User: A strand valine in mycothiol acetyltransferase from Pseudomonadota offers its backbone for hydrogen bonding to a 63-residue minibinder. How does the interface form around it?

Target: MSTLQVQRVDYLNENDAKALVFLLDAYAQDPMGGGEALKQEATERLCADMARIPGAASFIAWLDGQPIGLINCFEGYSTFKAKPLLNVHDIAVLDGHRGQGVGQALLQAAEAHALSRGCCKLTLEVLSGNAPAMQSYKRFGFEQYELDPAAGQAQFMQKWL

Starting binder: MDKETLNNRIKAMERLLAFGPQVQRAFFESSEASAMTDEELREALEEKKSSYREELARVEAAQ

Folding the sequences together gives this model.
């Protein structure tokens, strides 16, 4: 019987850091992650940098000692609630391991962490065309951010610097 | 530890107890977690929760 375990990442532990970079690199090469491997700079600096970010937390799902999924979270702040929030920046499960509750377990670990921090909510961004992810997140309890239906939906926008 | 932090920790323990052992292990050191049975893990979490509740009672009594 396979044993799935979710463990918090210690960014300064060599094995944890290698596993996190491996999983993130695999996701980056996936079409849904951009279709391109991580740059060398990112692979070398990621975990050391995340170790210095207040409120960063990551978890890895291990199946029989193999890293098969990740979740990277960053603590933010809800100004209207005057409480922290936890943003799920990345969540990915290796191909061949999807549809088996791994993503749910990663989200559960993130939720318990967020509760321990006093966070008022989890947040994430998801492509509207990704129906399986949308359904999975709704089943977990996520809902569309909406202030006023007549005003439309929030957009995620960027400007390069 | 202040009252709000203790309450937050208690709520997290309650949620972990509801989820299950595969997620519960995330809140222990890897070597410690791998040495525990599912029942020992649950008992350890119940113990942590109880300890936080006792501390909360002491903090509230001092206010």
């Amino acid at each position: 019987m396979s044993t799935l375990q979710v463990q918090r990442v210690d960014y300064l532990n060599e094995n944890d850091a290698k596993a996190l970079v491996f999983l993130l690199d695999a996701y980056a090469q996936d079409p849904m992650g951009g279709g391109e491997a991580l740059k060398q700079e990112a692979t070398e600096r990621l975990c050391a940098d995340m170790a210095r970010i207040p409120g960063a937390a990551s978890f890895i799902a291990w199946l029989d000692g193999q890293p098969i999924g990740l979740i990277n979270c960053f603590e933010g702040y809800s100004t209207f609630k005057a409480k922290p929030l936890l943003n799920v920046h990345d969540i990915a499960v290796l191909d061949g391991h999807r549809g088996q509750g791994v993503g749910q377990a990663l989200l559960q670990a993130a939720e318990a962490h967020a509760l321990s921090r006093g966070c008022c909510k989890l947040t994430l961004e998801v492509l509207s065309g990704n129906a399986p992810a949308m359904q999975s997140y709704k089943r977990f309890g996520f809902e569309q951010y909406e202030l006023d239906p007549a005003a439309g939906q929030a957009q995620f926008m960027q400007k390069w610097l | 530890m202040d009252k709000e932090t203790l309450n937050n920790r208690i709520k997290a323990m309650e949620r972990l107890l509801a989820f299950g052992p595969q997620v519960q292990r995330a809140f222990f050191e890897s070597s410690e977690a791998s040495a525990m049975t599912d029942e020992e893990l649950r008992e350890a979490l119940e113990e942590k929760k109880s300890s936080y509740r006792e501390e909360l009672a002491r903090v509230e009594a001092a206010q």

Advisor: Every structure and binding outcome here is computed, with nothing measured. The binder's second helix meets that valine, target V6, through Q22 and A26, while its first helix lies against target E111, L115 and S116. Each mutant is compared with the template, the best design so far.

User: Say we engineer R25Y into the binder. Gain, loss, or no real change in binding?

Advisor: A predicted gain. On the second helix, both side chains rest against target Q5, but a flat ring may cover it better than flexible arginine. This mutant becomes the template.

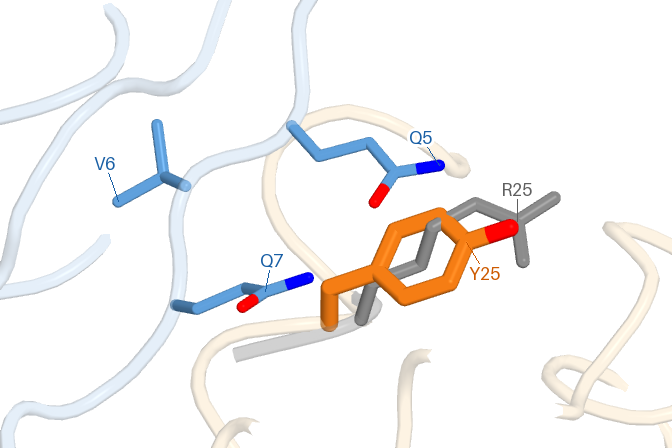
R25Y, with the old side chain gray, the new one orange, and target Q5, V6 and Q7 blue. The close-ups each come from a single predicted structure, whose polar contacts are dashed; the text counts only contacts that most of the models share.

User: Are R9Q, F19Y and Q22K together likely to harm binding?

Advisor: No, they are predicted to help. On the first helix, Q9 hydrogen-bonds to the backbone of target S116, a residue arginine only grazes. Y19 keeps phenylalanine's contact with target Q108 and adds a hydrogen bond to E111. K22 preserves the contacts with target L4 and V6. No swap can take sole credit, and all three enter the template.

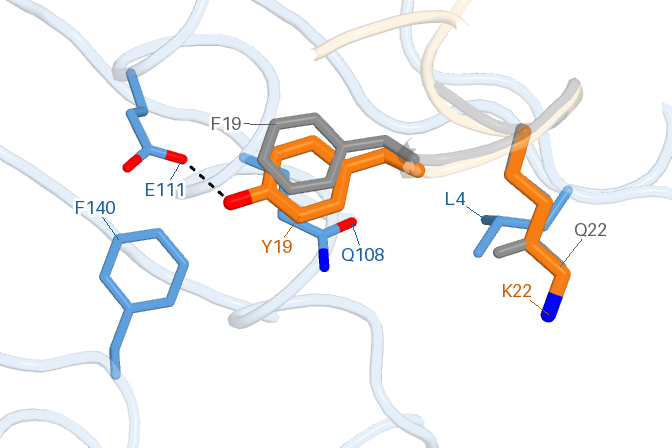
Q22K and F19Y, with target L4, Q108, E111 and F140.

User: What's the verdict on Y19M?

Advisor: Unfavourable, with much weaker predicted binding. Methionine still touches target Q108 and E111 but loses the hydrogen bond to E111. Tyrosine's hydroxyl, held out on a rigid ring, probably suits that carboxylate better.

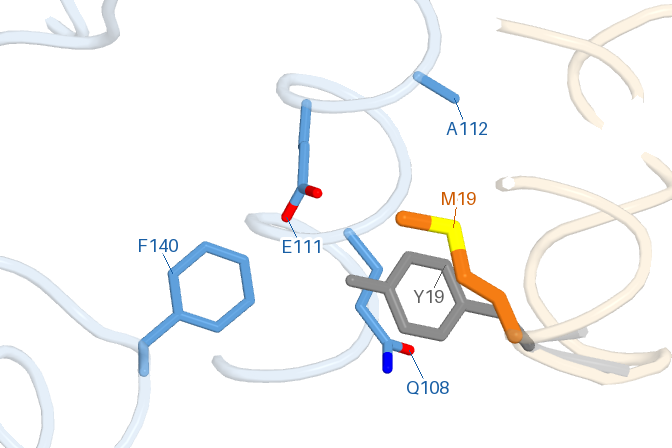
Y19M, with target Q108, E111, A112 and F140.

User: Predict the consequence of E29P for target engagement.

Advisor: Stronger engagement is expected. Neither residue makes a lasting target contact from this loop, though binder Y25 gains a hydrogen bond to target Q5. Proline restricts the backbone and may steady the neighbouring helix. The swap joins the template.

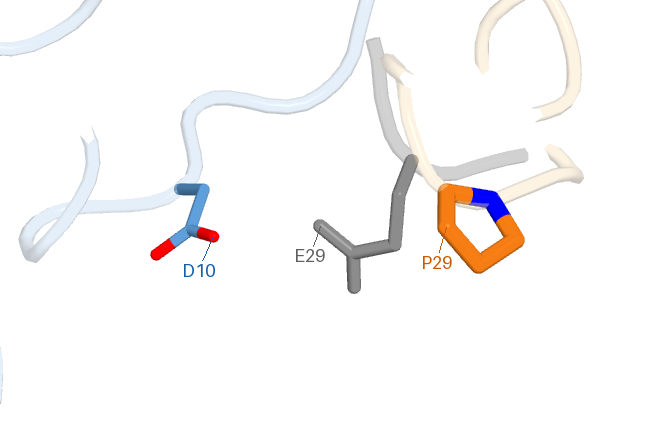
E29P, with target D10.

User: Say we introduce Q9G, R15H and K22E. Gain, loss, or no real change?

Advisor: A large predicted loss. G9 gives up the bond to target S116, and glycine may loosen the first helix. H15 trades arginine's salt bridge with target E111 for a hydrogen bond, while E22 keeps the contacts with target L4 and V6. The swaps' effects can't be separated, and the template stays.

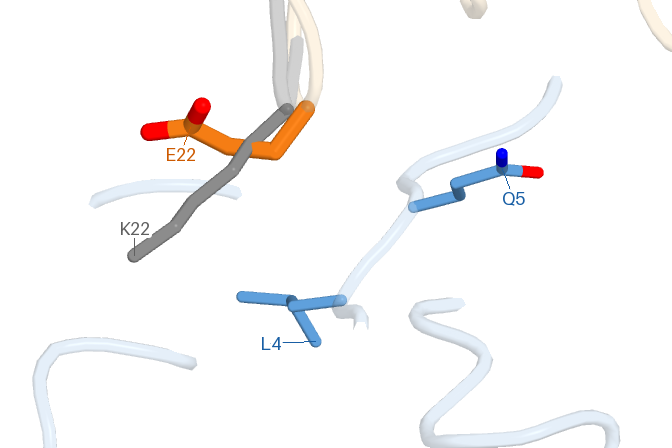
K22E, with target L4 and Q5.

User: Is Y25M likely to be harmful to binding?

Advisor: Yes, harm is predicted. Methionine still lies against target Q5 but offers neither the hydrogen bond nor an aromatic face, so it may hold that glutamine less well.

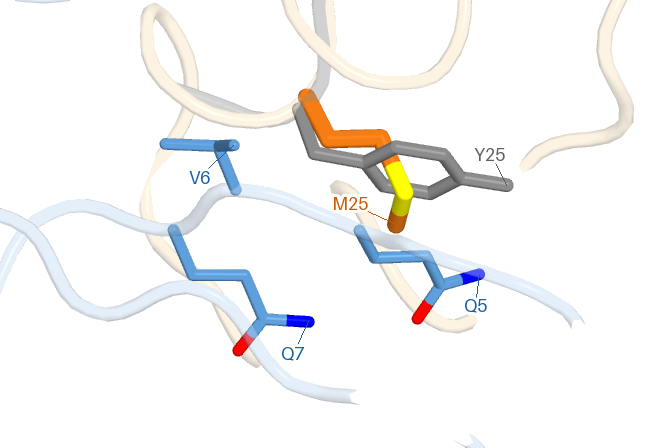
Y25M, with target Q5, V6 and Q7.

User: What's the verdict on N8L, Y19Q and S30A?

Advisor: Unfavourable, with far weaker modelled binding. Binder position 8 shifts from target S116 to L115 and G118. Q19 hydrogen-bonds to target Q108 but loses E111, and A30, on the third helix, lacks serine's bond to target D16. Losing those polar links could explain the drop, though the blame can't be assigned.

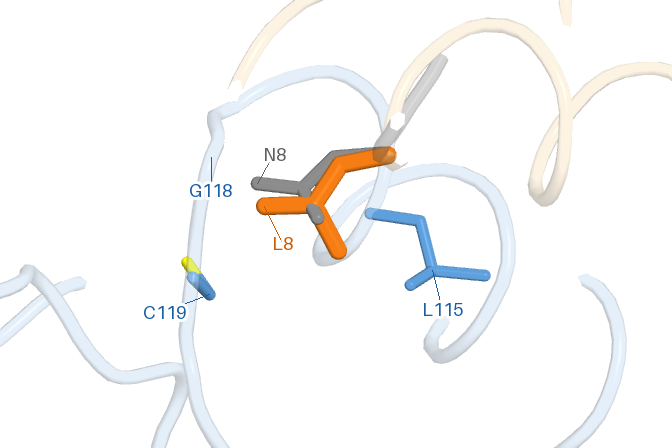
N8L, with the old binder laid onto the new pose beside target L115, G118 and C119.

User: Predict the consequence of Y19L for target engagement.

Advisor: Weaker engagement is expected. Leucine keeps target Q108 but no longer reaches E111. Like methionine, it lacks the ring and hydroxyl, though the contacts don't explain why it costs less.

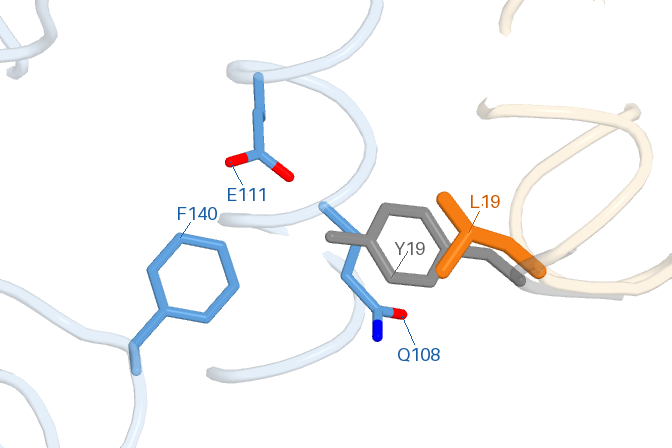
Y19L, with target Q108, E111 and F140.

User: Say we build in A26Y. Gain, loss, or no real change?

Advisor: A predicted loss. Alanine sits against target F59 while its backbone bonds to V6. Tyrosine keeps both, reaches target Q7, R8, A109 and A112, and bonds to the H113 backbone, but binder Y25 loses its bond to target Q5. The bulk may strain a close fit despite the added contacts.

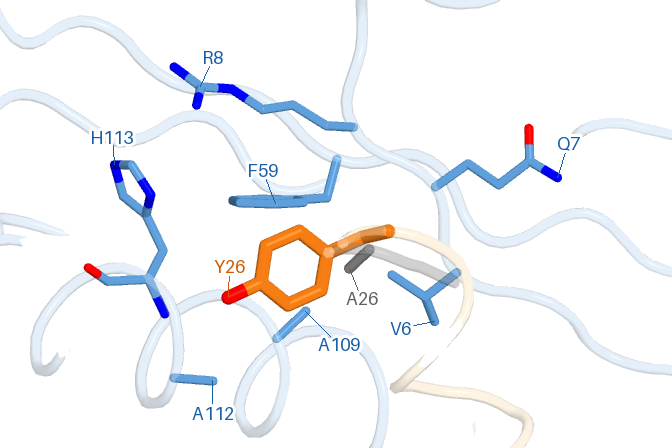
A26Y, with target V6, Q7, R8, F59, A109, A112 and H113.

User: Is N8L alone likely to be harmful?

Advisor: Yes, it is predicted to weaken binding. This first-helix position moves from target S116 to G118, while binder R15 and Y19 lose packing against target L115 and E111, respectively. Leucine may nudge the helix out of place.

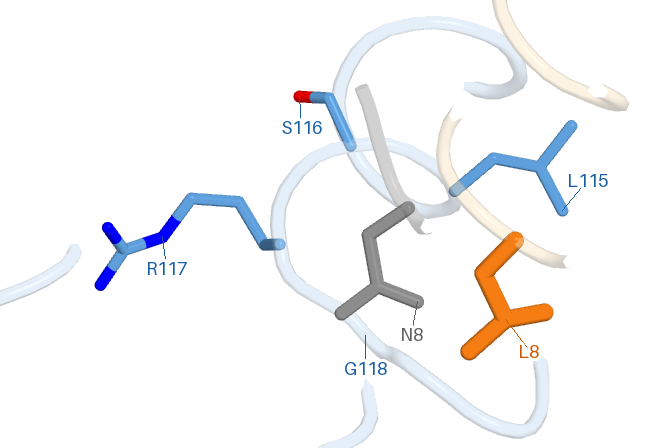
N8L, with target L115, S116, R117 and G118.

User: What's the verdict on V23L?

Advisor: Unfavourable, with much weaker computed binding. On the second helix, valine nestles among target A105, Q108 and A109. Leucine keeps these and adds V6, so the likely trouble is a side chain too long for a shallow hollow.

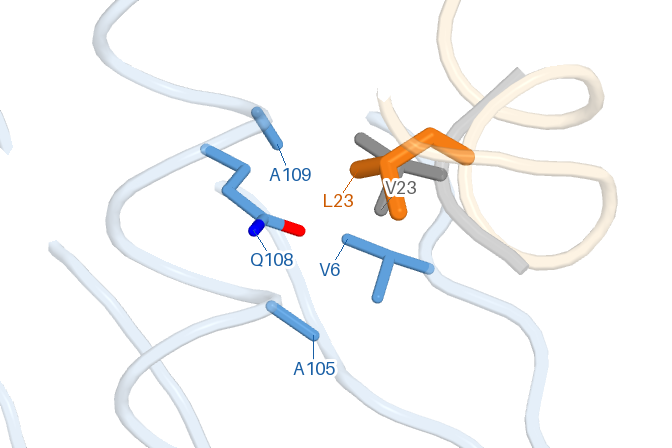
V23L, with target V6, A105, Q108 and A109.

User: Predict the consequence of V23W for engagement.

Advisor: Far weaker engagement is expected. Tryptophan reaches target L4 and hydrogen-bonds to Q108 but loses A109, suggesting that its large ring can't settle where valine does.

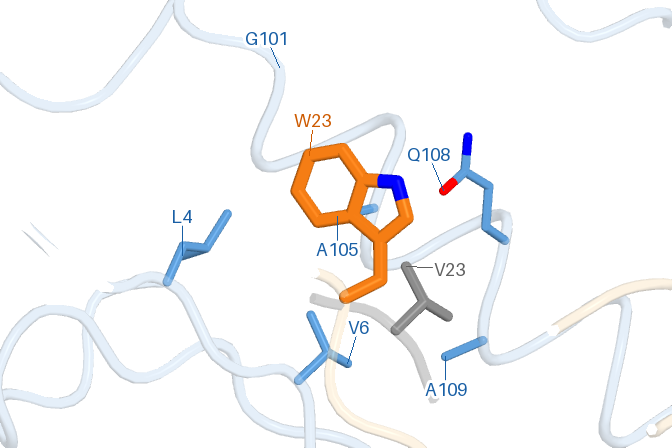
V23W, with target L4, A105, Q108 and A109.

User: Say we engineer in V23H. Gain, loss, or no real change?

Advisor: A large predicted loss. Histidine also bonds to target Q108 and loses A109. A polar contact apparently can't replace valine's compact hydrophobic fit.

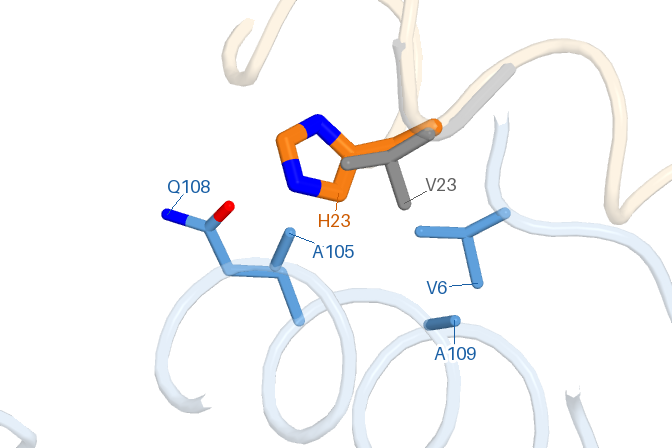
V23H, with target V6, A105, Q108 and A109.

User: Are V23P, Y25W and S34L likely to be harmful?

Advisor: Yes, severely so in the prediction. In the template, V23 fills the hollow, Y25 bonds to target Q5, and third-helix S34 just brushes target Q7. The mutant can't be placed reliably, so its contacts are unknown. Proline may distort the second helix, but no swap is isolated.

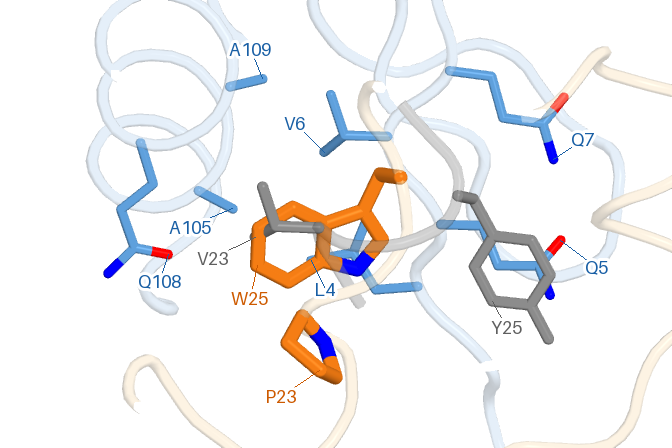
Y25W and V23P, with target Q5, V6, A105, Q108 and A109.

User: What's the verdict on A26F?

Advisor: Unfavourable, with much weaker predicted binding. Phenylalanine keeps target F59 and adds Q7, A109 and A112, but the backbone bond to V6 disappears, and binder V23 loses target Q108. Bulk again seems costly, and the missing bond may be why this fares worse than tyrosine.

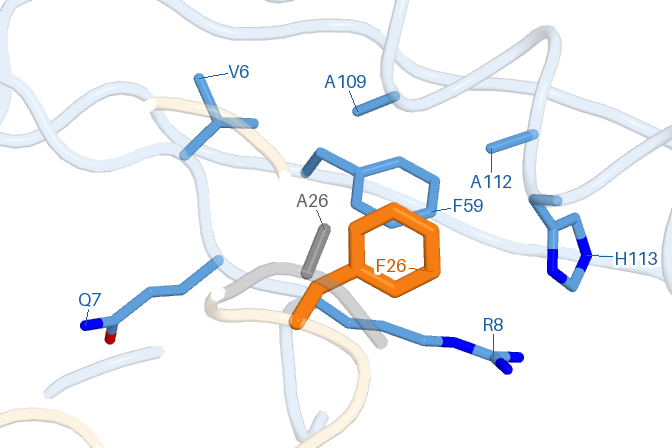
A26F, with target V6, Q7, F59, A109 and A112.

User: Predict the consequence of Y25R for target engagement.

Advisor: Weaker engagement is expected. The restored arginine both touches and hydrogen-bonds to target Q5, as tyrosine does. That suggests tyrosine's advantage lies in the shape or rigidity of its ring.

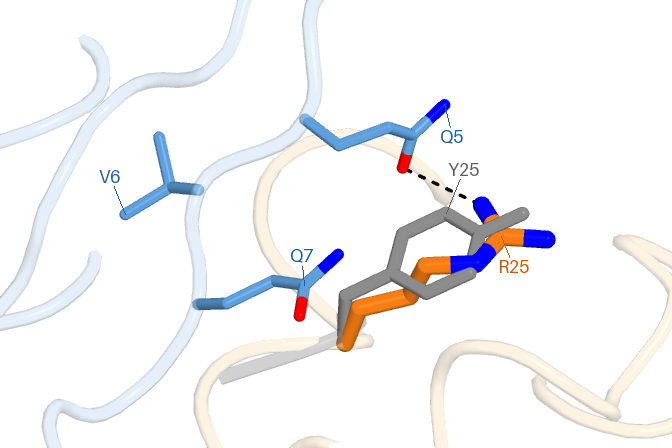
Y25R, with target Q5, V6 and Q7.

User: Which design comes out best overall?

Advisor: The template carrying R9Q, F19Y, Q22K, R25Y and E29P. It is predicted to bind far better than the start, with a confidently modelled interface.

Final binder: MDKETLNNQIKAMERLLAYGPKVQYAFFPSSEASAMTDEELREALEEKKSSYREELARVEAAQ

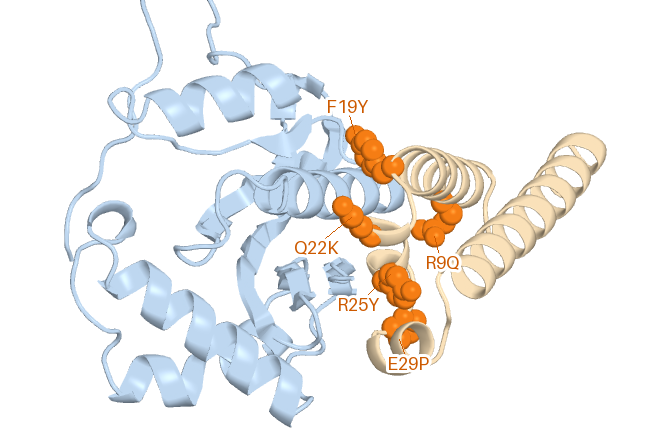
The final complex, with the target pale blue, the binder pale orange, and side chains that differ from the start as orange spheres.

User: What does this target want from a binder?

Advisor: The predictions favour small side chains where the second helix comes close: V23 against target A105, Q108 and A109, and A26 against target F59, with binder positions 22 and 26 bonding to the V6 backbone. They favour tyrosine at 19, spanning target Q108 and E111, and at 25, against target Q5, along with proline in the loop at 29 and asparagine over leucine at 8.

The best design also has salt bridges from binder E4 and R15 to target K83 and E111, and hydrogen bonds from binder Q9 and S30 to target S116 and D16, though none is tested alone. The predictions argue against enlarging 23 or 26 or replacing either tyrosine, even when the swap adds contacts.